# Mutating a nanobody against a SpoVG family protein

The starting design is a 121-residue nanobody for which modelling finds no dependable placement on its target, a SpoVG family protein from Bacillota. All structures here are predicted, and every binding outcome is inferred from them, not measured.

Target sequence: MEITDIRMNLLDNAGGVKAIGSFSLDNSFAVRGMRVMEDKKGRNFVAFPSRERANGDYEDIAFPLSKEFYHQITDAFMKEFHRKQEEMASQEQDKFQDQGQKPTEDVPKPHRGRGR

Starting nanobody: QVQLVESGGALVQPGGSLRLSCAASGFDFGPPRMRWYRQAPGKEREWVAGIYFHDAYIKYEDSVKGRFTISRDDARNTVYLQMNSLKPEDTAVYYCAKRVPDLRVLEKEYWGQGTQVTVSS

This is the structural model for those sequences.
Amino acid sequence: MEITDIRMNLLDNAGGVKAIGSFSLDNSFAVRGMRVMEDKKGRNFVAFPSRERANGDYEDIAFPLSKEFYHQITDAFMKEFHRKQEEMASQEQDKFQDQGQKPTEDVPKPHRGRGR
Amino acid sequence: QVQLVESGGALVQPGGSLRLSCAASGFDFGPPRMRWYRQAPGKEREWVAGIYFHDAYIKYEDSVKGRFTISRDDARNTVYLQMNSLKPEDTAVYYCAKRVPDLRVLEKEYWGQGTQVTVSS
Repeated sequence: MEITDIRMNLLDNAGGVKAIGSFSLDNSFAVRGMRVMEDKKGRNFVAFPSRERANGDYEDIAFPLSKEFYHQITDAFMKEFHRKQEEMASQEQDKFQDQGQKPTEDVPKPHRGRGR
Repeated sequence: QVQLVESGGALVQPGGSLRLSCAASGFDFGPPRMRWYRQAPGKEREWVAGIYFHDAYIKYEDSVKGRFTISRDDARNTVYLQMNSLKPEDTAVYYCAKRVPDLRVLEKEYWGQGTQVTVSS
């Protein structure tokens, strides 16, 4: 069983959720509701689709049945997360270039108030 | 495979504090979810607090909010329950629990043996 077609959208860090996404198995079965989250120590990790129960507990609704497959999925998701972050940084540079035709290499460096 | 061992239960006076520990051993691959339950004599076991998604999401039962704090030490694979402002109604055996996702619910739930907390003058 192969992990195929990972998709994700980055989020603006709303409530510790950095991304939402999906993947498919053998191009034949999709799992949605995957998240990349950030813990209180700033570490990113993958969370599987889950729902809140009435008593405030949580249960997963889609999950791997082996340790090896768990790591396969989570490693693949984290790799794609980092790739999308790099892609987003490039798109923001292109967006600045489109907005003003003045993509200055000092844009991350504010004028006087930031000297850097 | 997973074994849970609670510790830190004791006799304390009302208004006192205790810190319970739940050390996990054995490997699992499920979500990092740990929960505290308690059972007072003659009552059903009730959920007290849970730590989910590492520590990104923490929930408390209403009667312990502001008094109890759950935390996790990933390096030691241990979850803590800091209990402050203890009241006689907090007297119970406290259990930590871990549920590993499975198609058959009951056979994949792990519990410790419990630790007794007694709040009495």

Numbering is sequential along each chain, not by an antibody scheme. Residues belong to the binder unless identified as the target's.

## Step 1: L103R+L106G

With L103R+L106G, the predicted complex seems far more tightly bound than the start. A defined pose emerges, in which Arg103 of CDR3 rests against target Leu65 and Ser66, while Gly106 grazes target Phe63 and Leu65. Either mutation could be responsible, and both are carried forward.

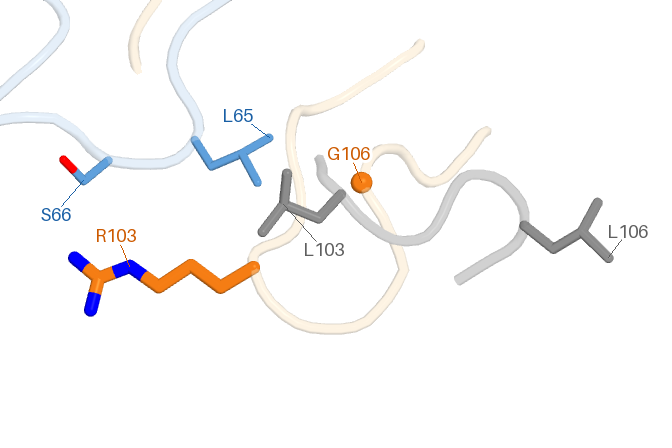
L103R+L106G near target Leu65 and Ser66, with the old binder laid onto the new pose (old side chains gray, new ones orange, target residues blue). Only one of the repeated predictions is pictured each time, with dashes for its possible hydrogen bonds; some don't hold up in repeat predictions, and the text doesn't count them.

## Step 2: R33H

In silico, the R33H variant's affinity improves over the best design so far. In CDR1, a salt bridge to target Asp60 becomes a hydrogen bond. Nearby, Asp28 gains a salt bridge to target Lys67, and the Gly30 backbone bonds to target Tyr70. The shorter histidine may let the loop settle closer while keeping a polar partner for the carboxylate. R33H is kept.

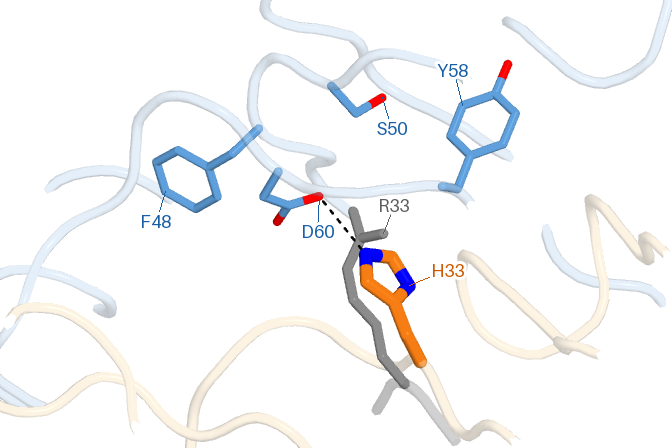
R33H with target Phe48, Ser50, Tyr58 and Asp60.

## Step 3: Y52L+K59M

Y52L+K59M yields a binder predicted to grip far less firmly than the best design so far, and is dropped. In CDR2, Tyr52 normally hydrogen-bonds to target Asp57 and the backbone of target Tyr58, while Lys59 pairs with target Glu52. The nonpolar replacements cannot supply these bonds, which may explain why no reliable pose remains.

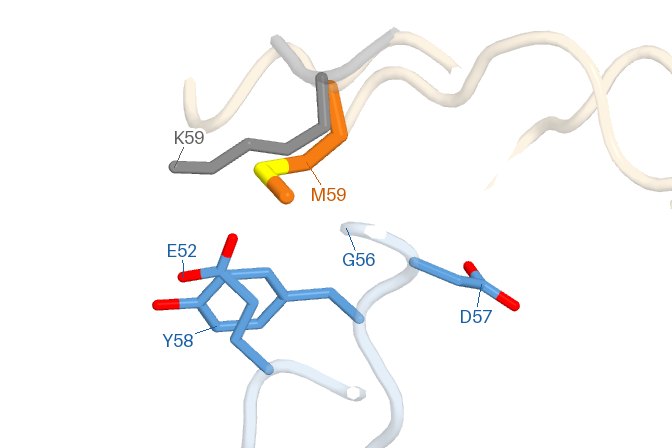
K59M laid onto the earlier pose, with target Glu52, Gly56, Asp57 and Tyr58.

## Step 4: H33L

For H33L, we'd expect far weaker binding than for the best design so far. Leucine forfeits the hydrogen bond to target Asp60, and Phe53 loses its packing on target Met37 and Tyr58. A polar link here seems to help seat CDR2 as well, and His33 stays.

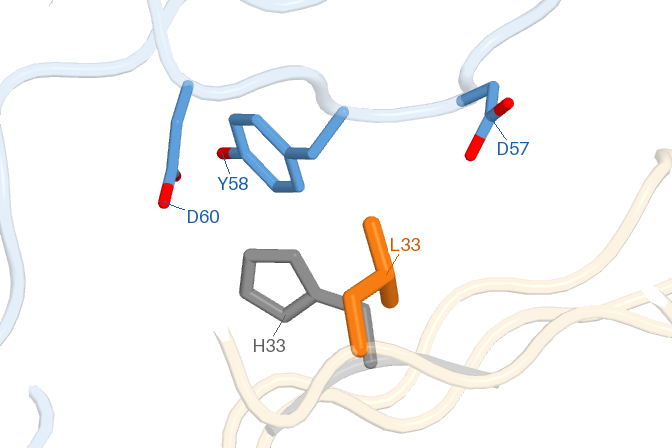
H33L with target Asp57, Tyr58 and Asp60.

## Step 5: F53L+H54R

With F53L+H54R, the modelled hold on the target is essentially unchanged. Leu53 in CDR2 still touches target Phe45 and Tyr58 but gives up target Met37 and Ala47. Arg54 adds a salt bridge to target Asp39, though close to the like charge of target Arg43. Gains and losses may cancel, and the pair is not adopted.

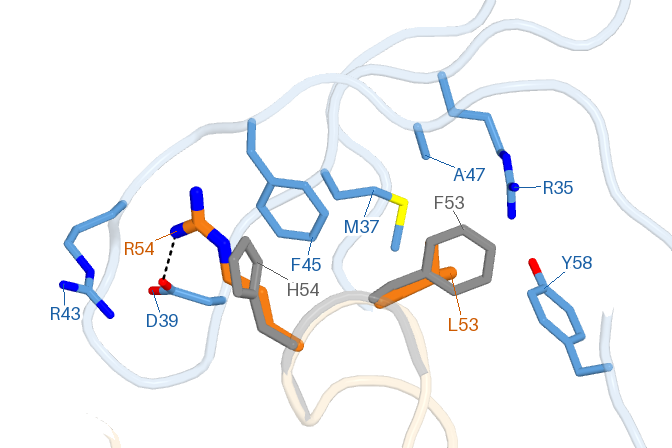
F53L+H54R with target Met37, Asp39, Arg43, Phe45, Ala47 and Tyr58.

## Step 6: R35Y+G106Y

With R35Y+G106Y, the computed complex seems more loosely bound than the best design so far. Tyr35 in CDR1 preserves a hydrogen bond to the backbone of target Tyr58, but not arginine's salt bridge to target Asp57. Tyr106 meets target Leu65 while Arg103 loses that contact, so the added ring may merely displace a neighbour. Neither is kept.

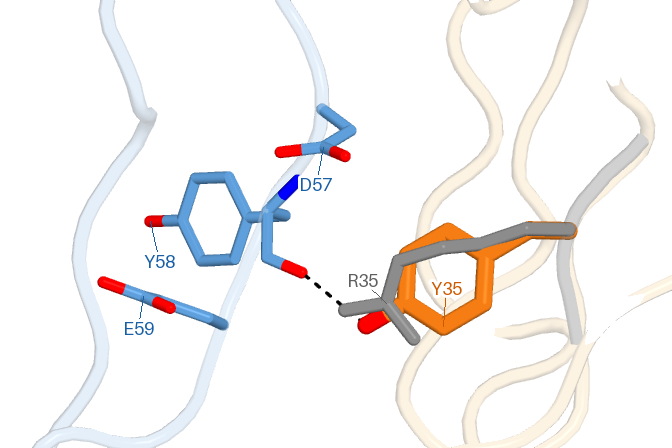
R35Y with target Asp57, Tyr58 and Glu59.

## Step 7: F53V+D55Y

In silico, the affinity of F53V+D55Y declines relative to the best design so far. Val53 no longer reaches target Ala47. Tyr55, also in CDR2, adds packing on target Asp39 and a bond to the backbone of target Lys40. An underfilled hydrophobic patch could outweigh these additions, though the two effects are not separated. Both are discarded.

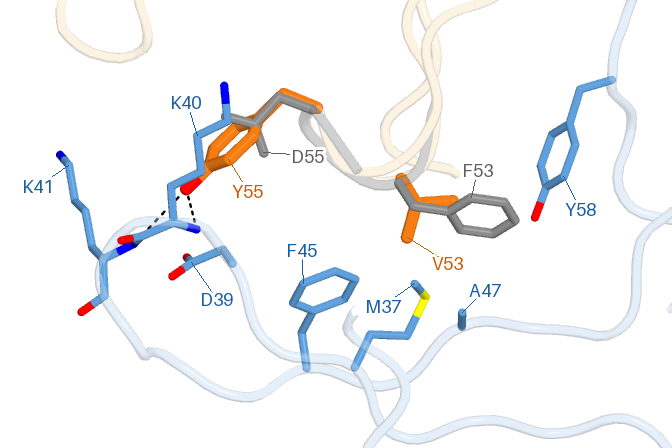
F53V+D55Y with target Met37, Asp39, Lys40, Phe45, Ala47 and Tyr58.

## Step 8: D28W+Y52R

D28W+Y52R yields a binder expected to grip far less firmly than the best design so far, and is rejected. Trp28 abandons the salt bridge to target Lys67. Arg52 trades a hydrogen bond with target Asp57 for one with target Ser50, and brings positive charge close to the target's Arg35. The bond from His33 to target Asp60 also disappears.

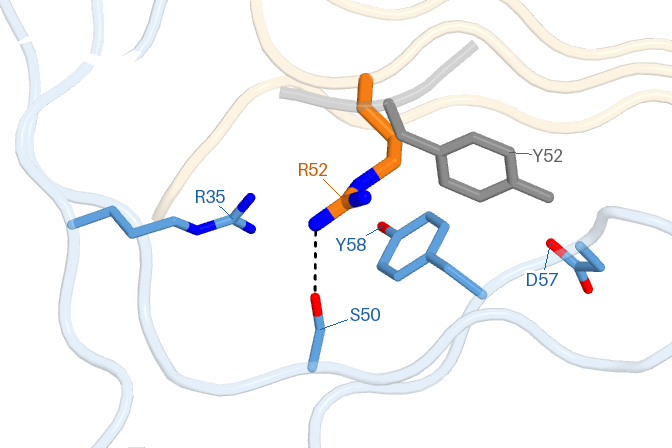
Y52R with target Arg35, Ser50, Asp57 and Tyr58.

## Step 9: F53Y+R99K

For F53Y+R99K, we'd expect weaker binding than for the best design so far. Tyr53 gains hydrogen bonds to the target's Arg35, Ser50, Asp60 and Phe48 backbone, but leaves target Tyr58. In CDR3, Lys99 loses arginine's salt bridge to target Asp57. New hydrogen bonds may not repay the cost of stripping water from polar groups. The pair is set aside.

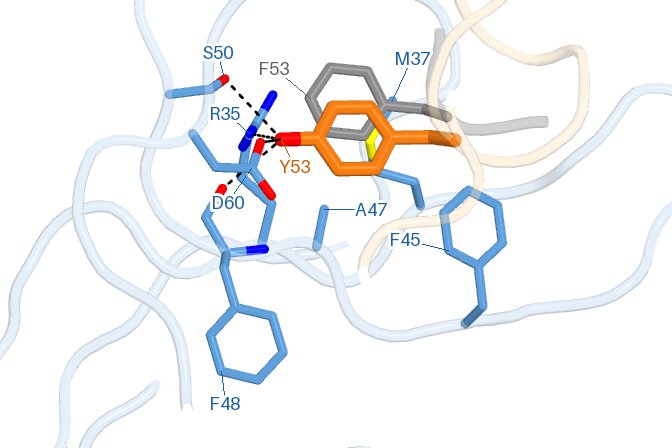
F53Y with target Arg35, Met37, Phe45, Ala47, Phe48, Ser50 and Asp60.

## Step 10: R35E+Y52W

With R35E+Y52W, the predicted hold loosens sharply, and the binder has no settled pose. In the earlier arrangement, Glu35 would face target Asp57 with a like charge, and Trp52 would put a bulkier ring, lacking the hydroxyl, beside that same residue. Either could be disruptive, and neither is retained.

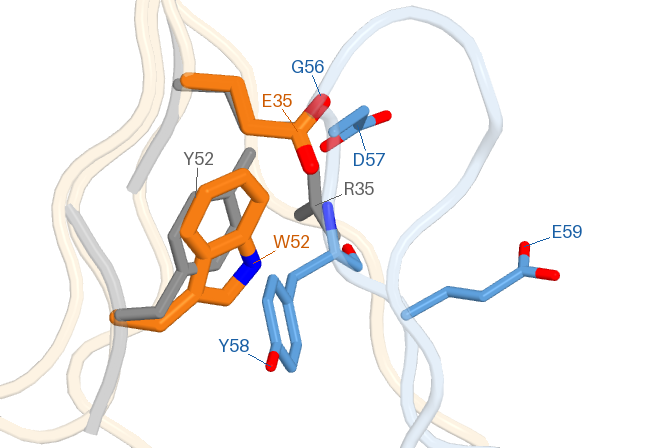
R35E+Y52W laid onto the earlier pose, with target Gly56, Asp57, Tyr58 and Glu59.

## Step 11: A56V+E107Q

With A56V+E107Q, the modelled complex seems more tightly bound than the best design so far. Where Ala56 of CDR2 only brushes target Met37, valine fits against target Met37, Asp39 and Phe45, and the Asp55 backbone gains a bond to target Lys40. Gln107 in CDR3 lies on target Phe63 as glutamate does. Fuller packing is a plausible cause, but removing a charge may also matter. Both are carried forward.

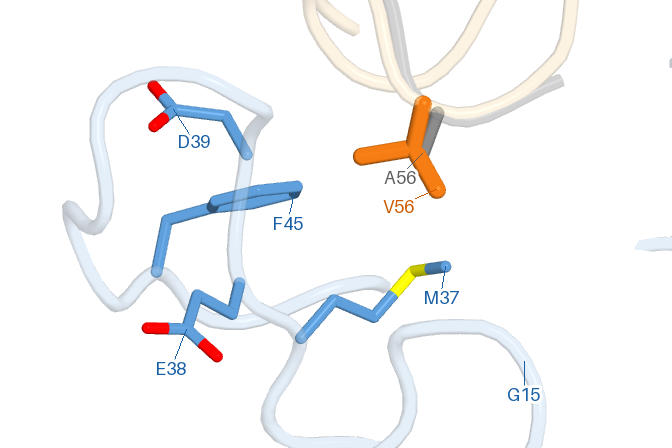
A56V with target Gly15, Met37, Glu38, Asp39 and Phe45.

## Step 12: D28W

In silico, the D28W variant's affinity is on par with the best design so far. Tryptophan makes no lasting contact, so the lost salt bridge to target Lys67 appears dispensable. This points to Y52R as the likelier source of harm in step 8, although the background differs. Asp28 remains.

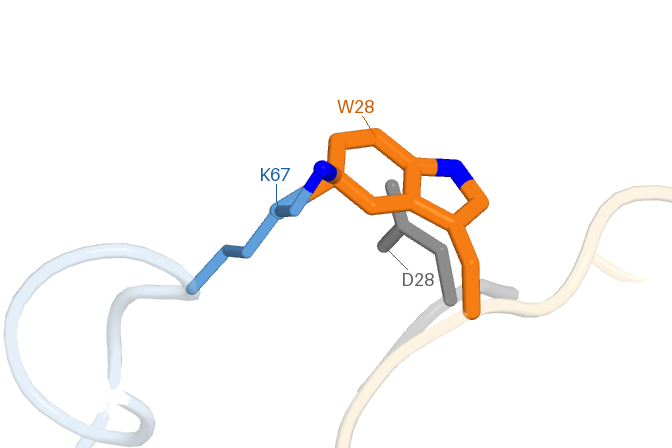
D28W with target Lys67.

## Step 13: F29Q+Q107I

F29Q+Q107I yields a binder predicted to grip less firmly than the best design so far. Phe29 in CDR1 lies across target Leu65, Ser66, Lys67 and Tyr70, whereas glutamine finds no stable partner, and Asp28 also releases target Lys67. Ile107 still touches target Phe63, so the missing ring is the more evident suspect. Both mutations are dropped.

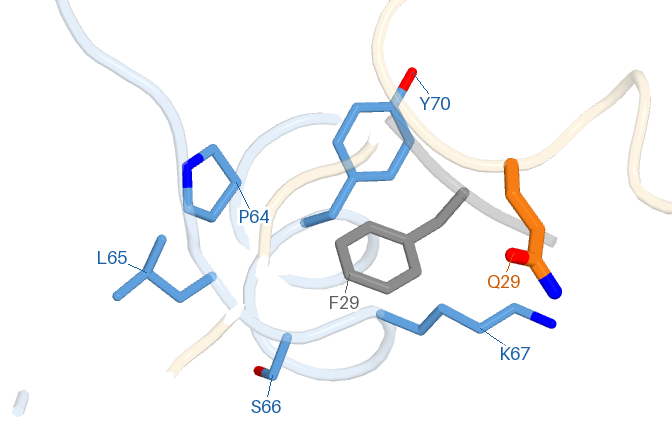
F29Q with target Pro64, Leu65, Ser66, Lys67 and Tyr70.

## Step 14: P31R+R35K

For P31R+R35K, we'd expect weaker binding than for the best design so far. Arg31 in CDR1 adds a salt bridge to target Asp60, which proline simply rests against, and Lys35 maintains arginine's polar links. Asp28 loses target Lys67, but step 12 tolerates that, so the contacts leave this decline unexplained. The pair is not kept.

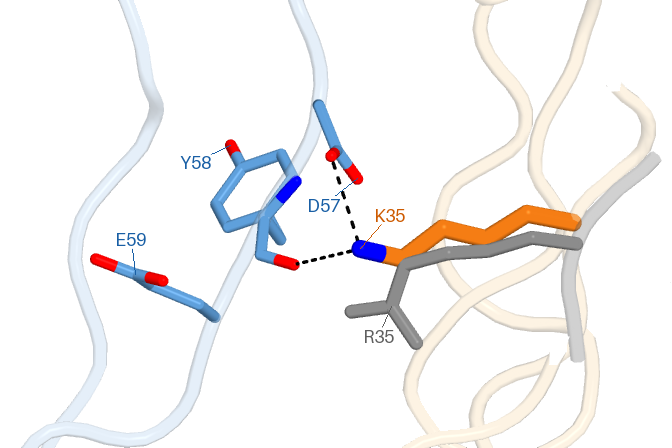
R35K with target Asp57, Tyr58 and Glu59.

## Step 15: D55M+Y57R

With D55M+Y57R, the computed hold is about the same. Met55 removes a like charge near target Asp39 but sacrifices hydrogen bonds with target Lys40. Arg57, also in CDR2, leaves target Met37, bonds to the backbone of target Gly15 and approaches the target's Arg35. These exchanges may balance, and the best design so far stands.

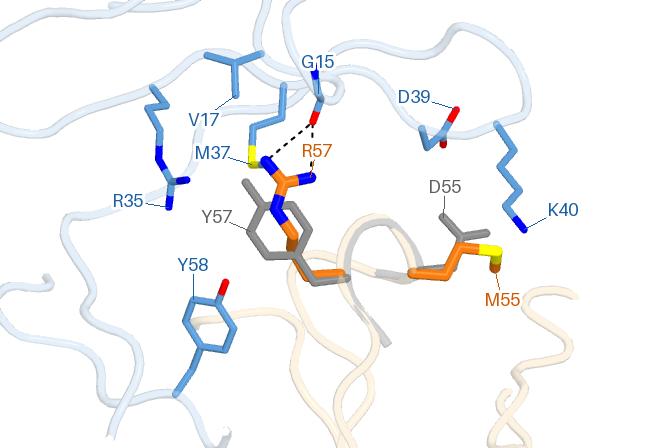
D55M+Y57R with target Gly15, Arg35, Met37, Asp39, Lys40 and Tyr58.

## Step 16: P31Q+F53G

With P31Q+F53G, the predicted complex seems more loosely bound than the best design so far. Gln31 leaves target Asp60 and bonds to the target's Tyr70 and Phe48 backbone. Glycine removes the ring that covers target Met37, Phe45, Ala47 and Tyr58, plausibly the greater change. Neither is adopted.

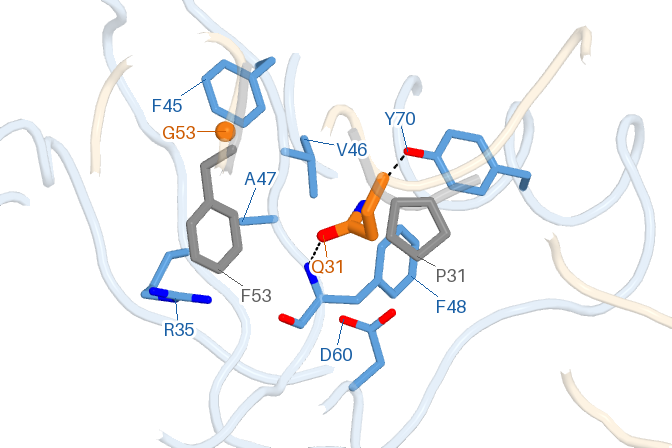
P31Q+F53G with target Phe45, Ala47, Phe48, Asp60 and Tyr70.

## Step 17: V56W+R99D

In silico, the affinity of V56W+R99D falls below that of the best design so far. Trp56 reaches target Gly15 and Val17 but leaves target Asp39 and Phe45. Asp99 loses arginine's salt bridges to target Asp57 and Glu59, and Lys59 parts from target Glu52. Excess bulk and reversed charge could both contribute, and the pair is rejected.

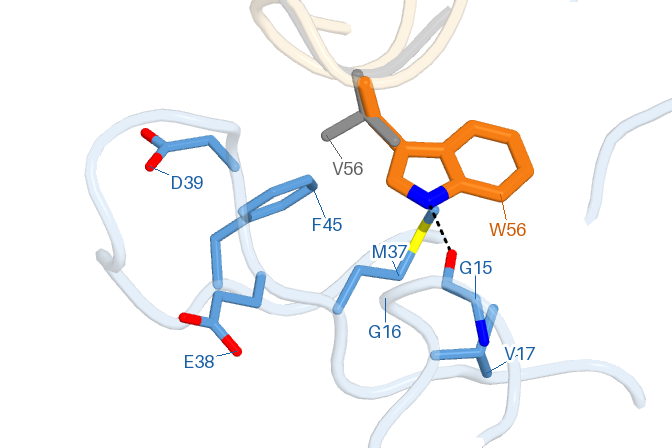
V56W with target Gly15, Val17, Met37, Asp39 and Phe45.

## The resulting design

The best design overall carries R33H+A56V+L103R+L106G+E107Q. Its interface is modelled with confidence, and it is predicted to bind far better than the start.

Final sequence: QVQLVESGGALVQPGGSLRLSCAASGFDFGPPHMRWYRQAPGKEREWVAGIYFHDVYIKYEDSVKGRFTISRDDARNTVYLQMNSLKPEDTAVYYCAKRVPDRRVGQKEYWGQGTQVTVSS

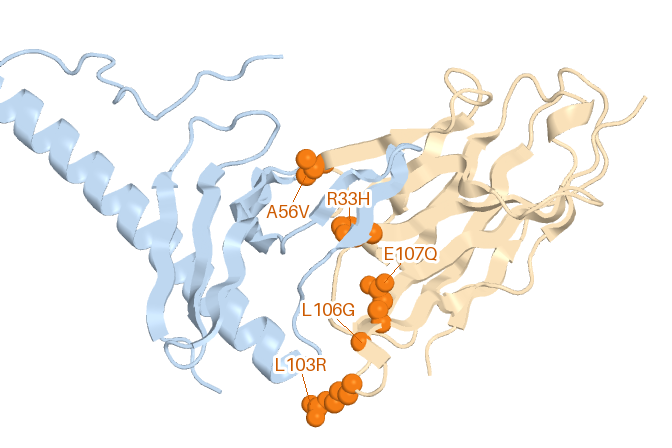
The final complex, with the target pale blue, the binder pale orange and the side chains that differ from the start as orange spheres.

## What this target wants from a binder

The predictions favor positive charges and hydrogen-bond donors along the target's acidic stretch from Glu52 to Asp60. The binder's Arg35, Tyr52 and Arg99 converge on target Asp57, Lys59 pairs with target Glu52, and His33 bonds to target Asp60. Position 33 has the clearest evidence, from single mutations: histidine fares better than arginine and far better than leucine.

Around this polar centre, the models favor well-fitted hydrophobic side chains. Phe53 and Val56 cover target Met37 and Phe45, framework Trp47 lies along target Asn55 to Asp57, and Phe29 rests by target Leu65 and Tyr70. In CDR3, Pro101 and Gln107 touch target Phe63, and Arg103, introduced together with Gly106, pairs with target Glu68. Positions 28, 54, 55 and 57 appear more tolerant.

The predictions argue against acidic residues at 35 or 99, replacing Tyr52, removing the Phe29 ring, shrinking Phe53 to valine or glycine, and tryptophan at 56. These cautions come from paired mutations, so each is provisional. Extra polar contacts alone do not ensure better predicted binding, especially when established ones are lost in exchange.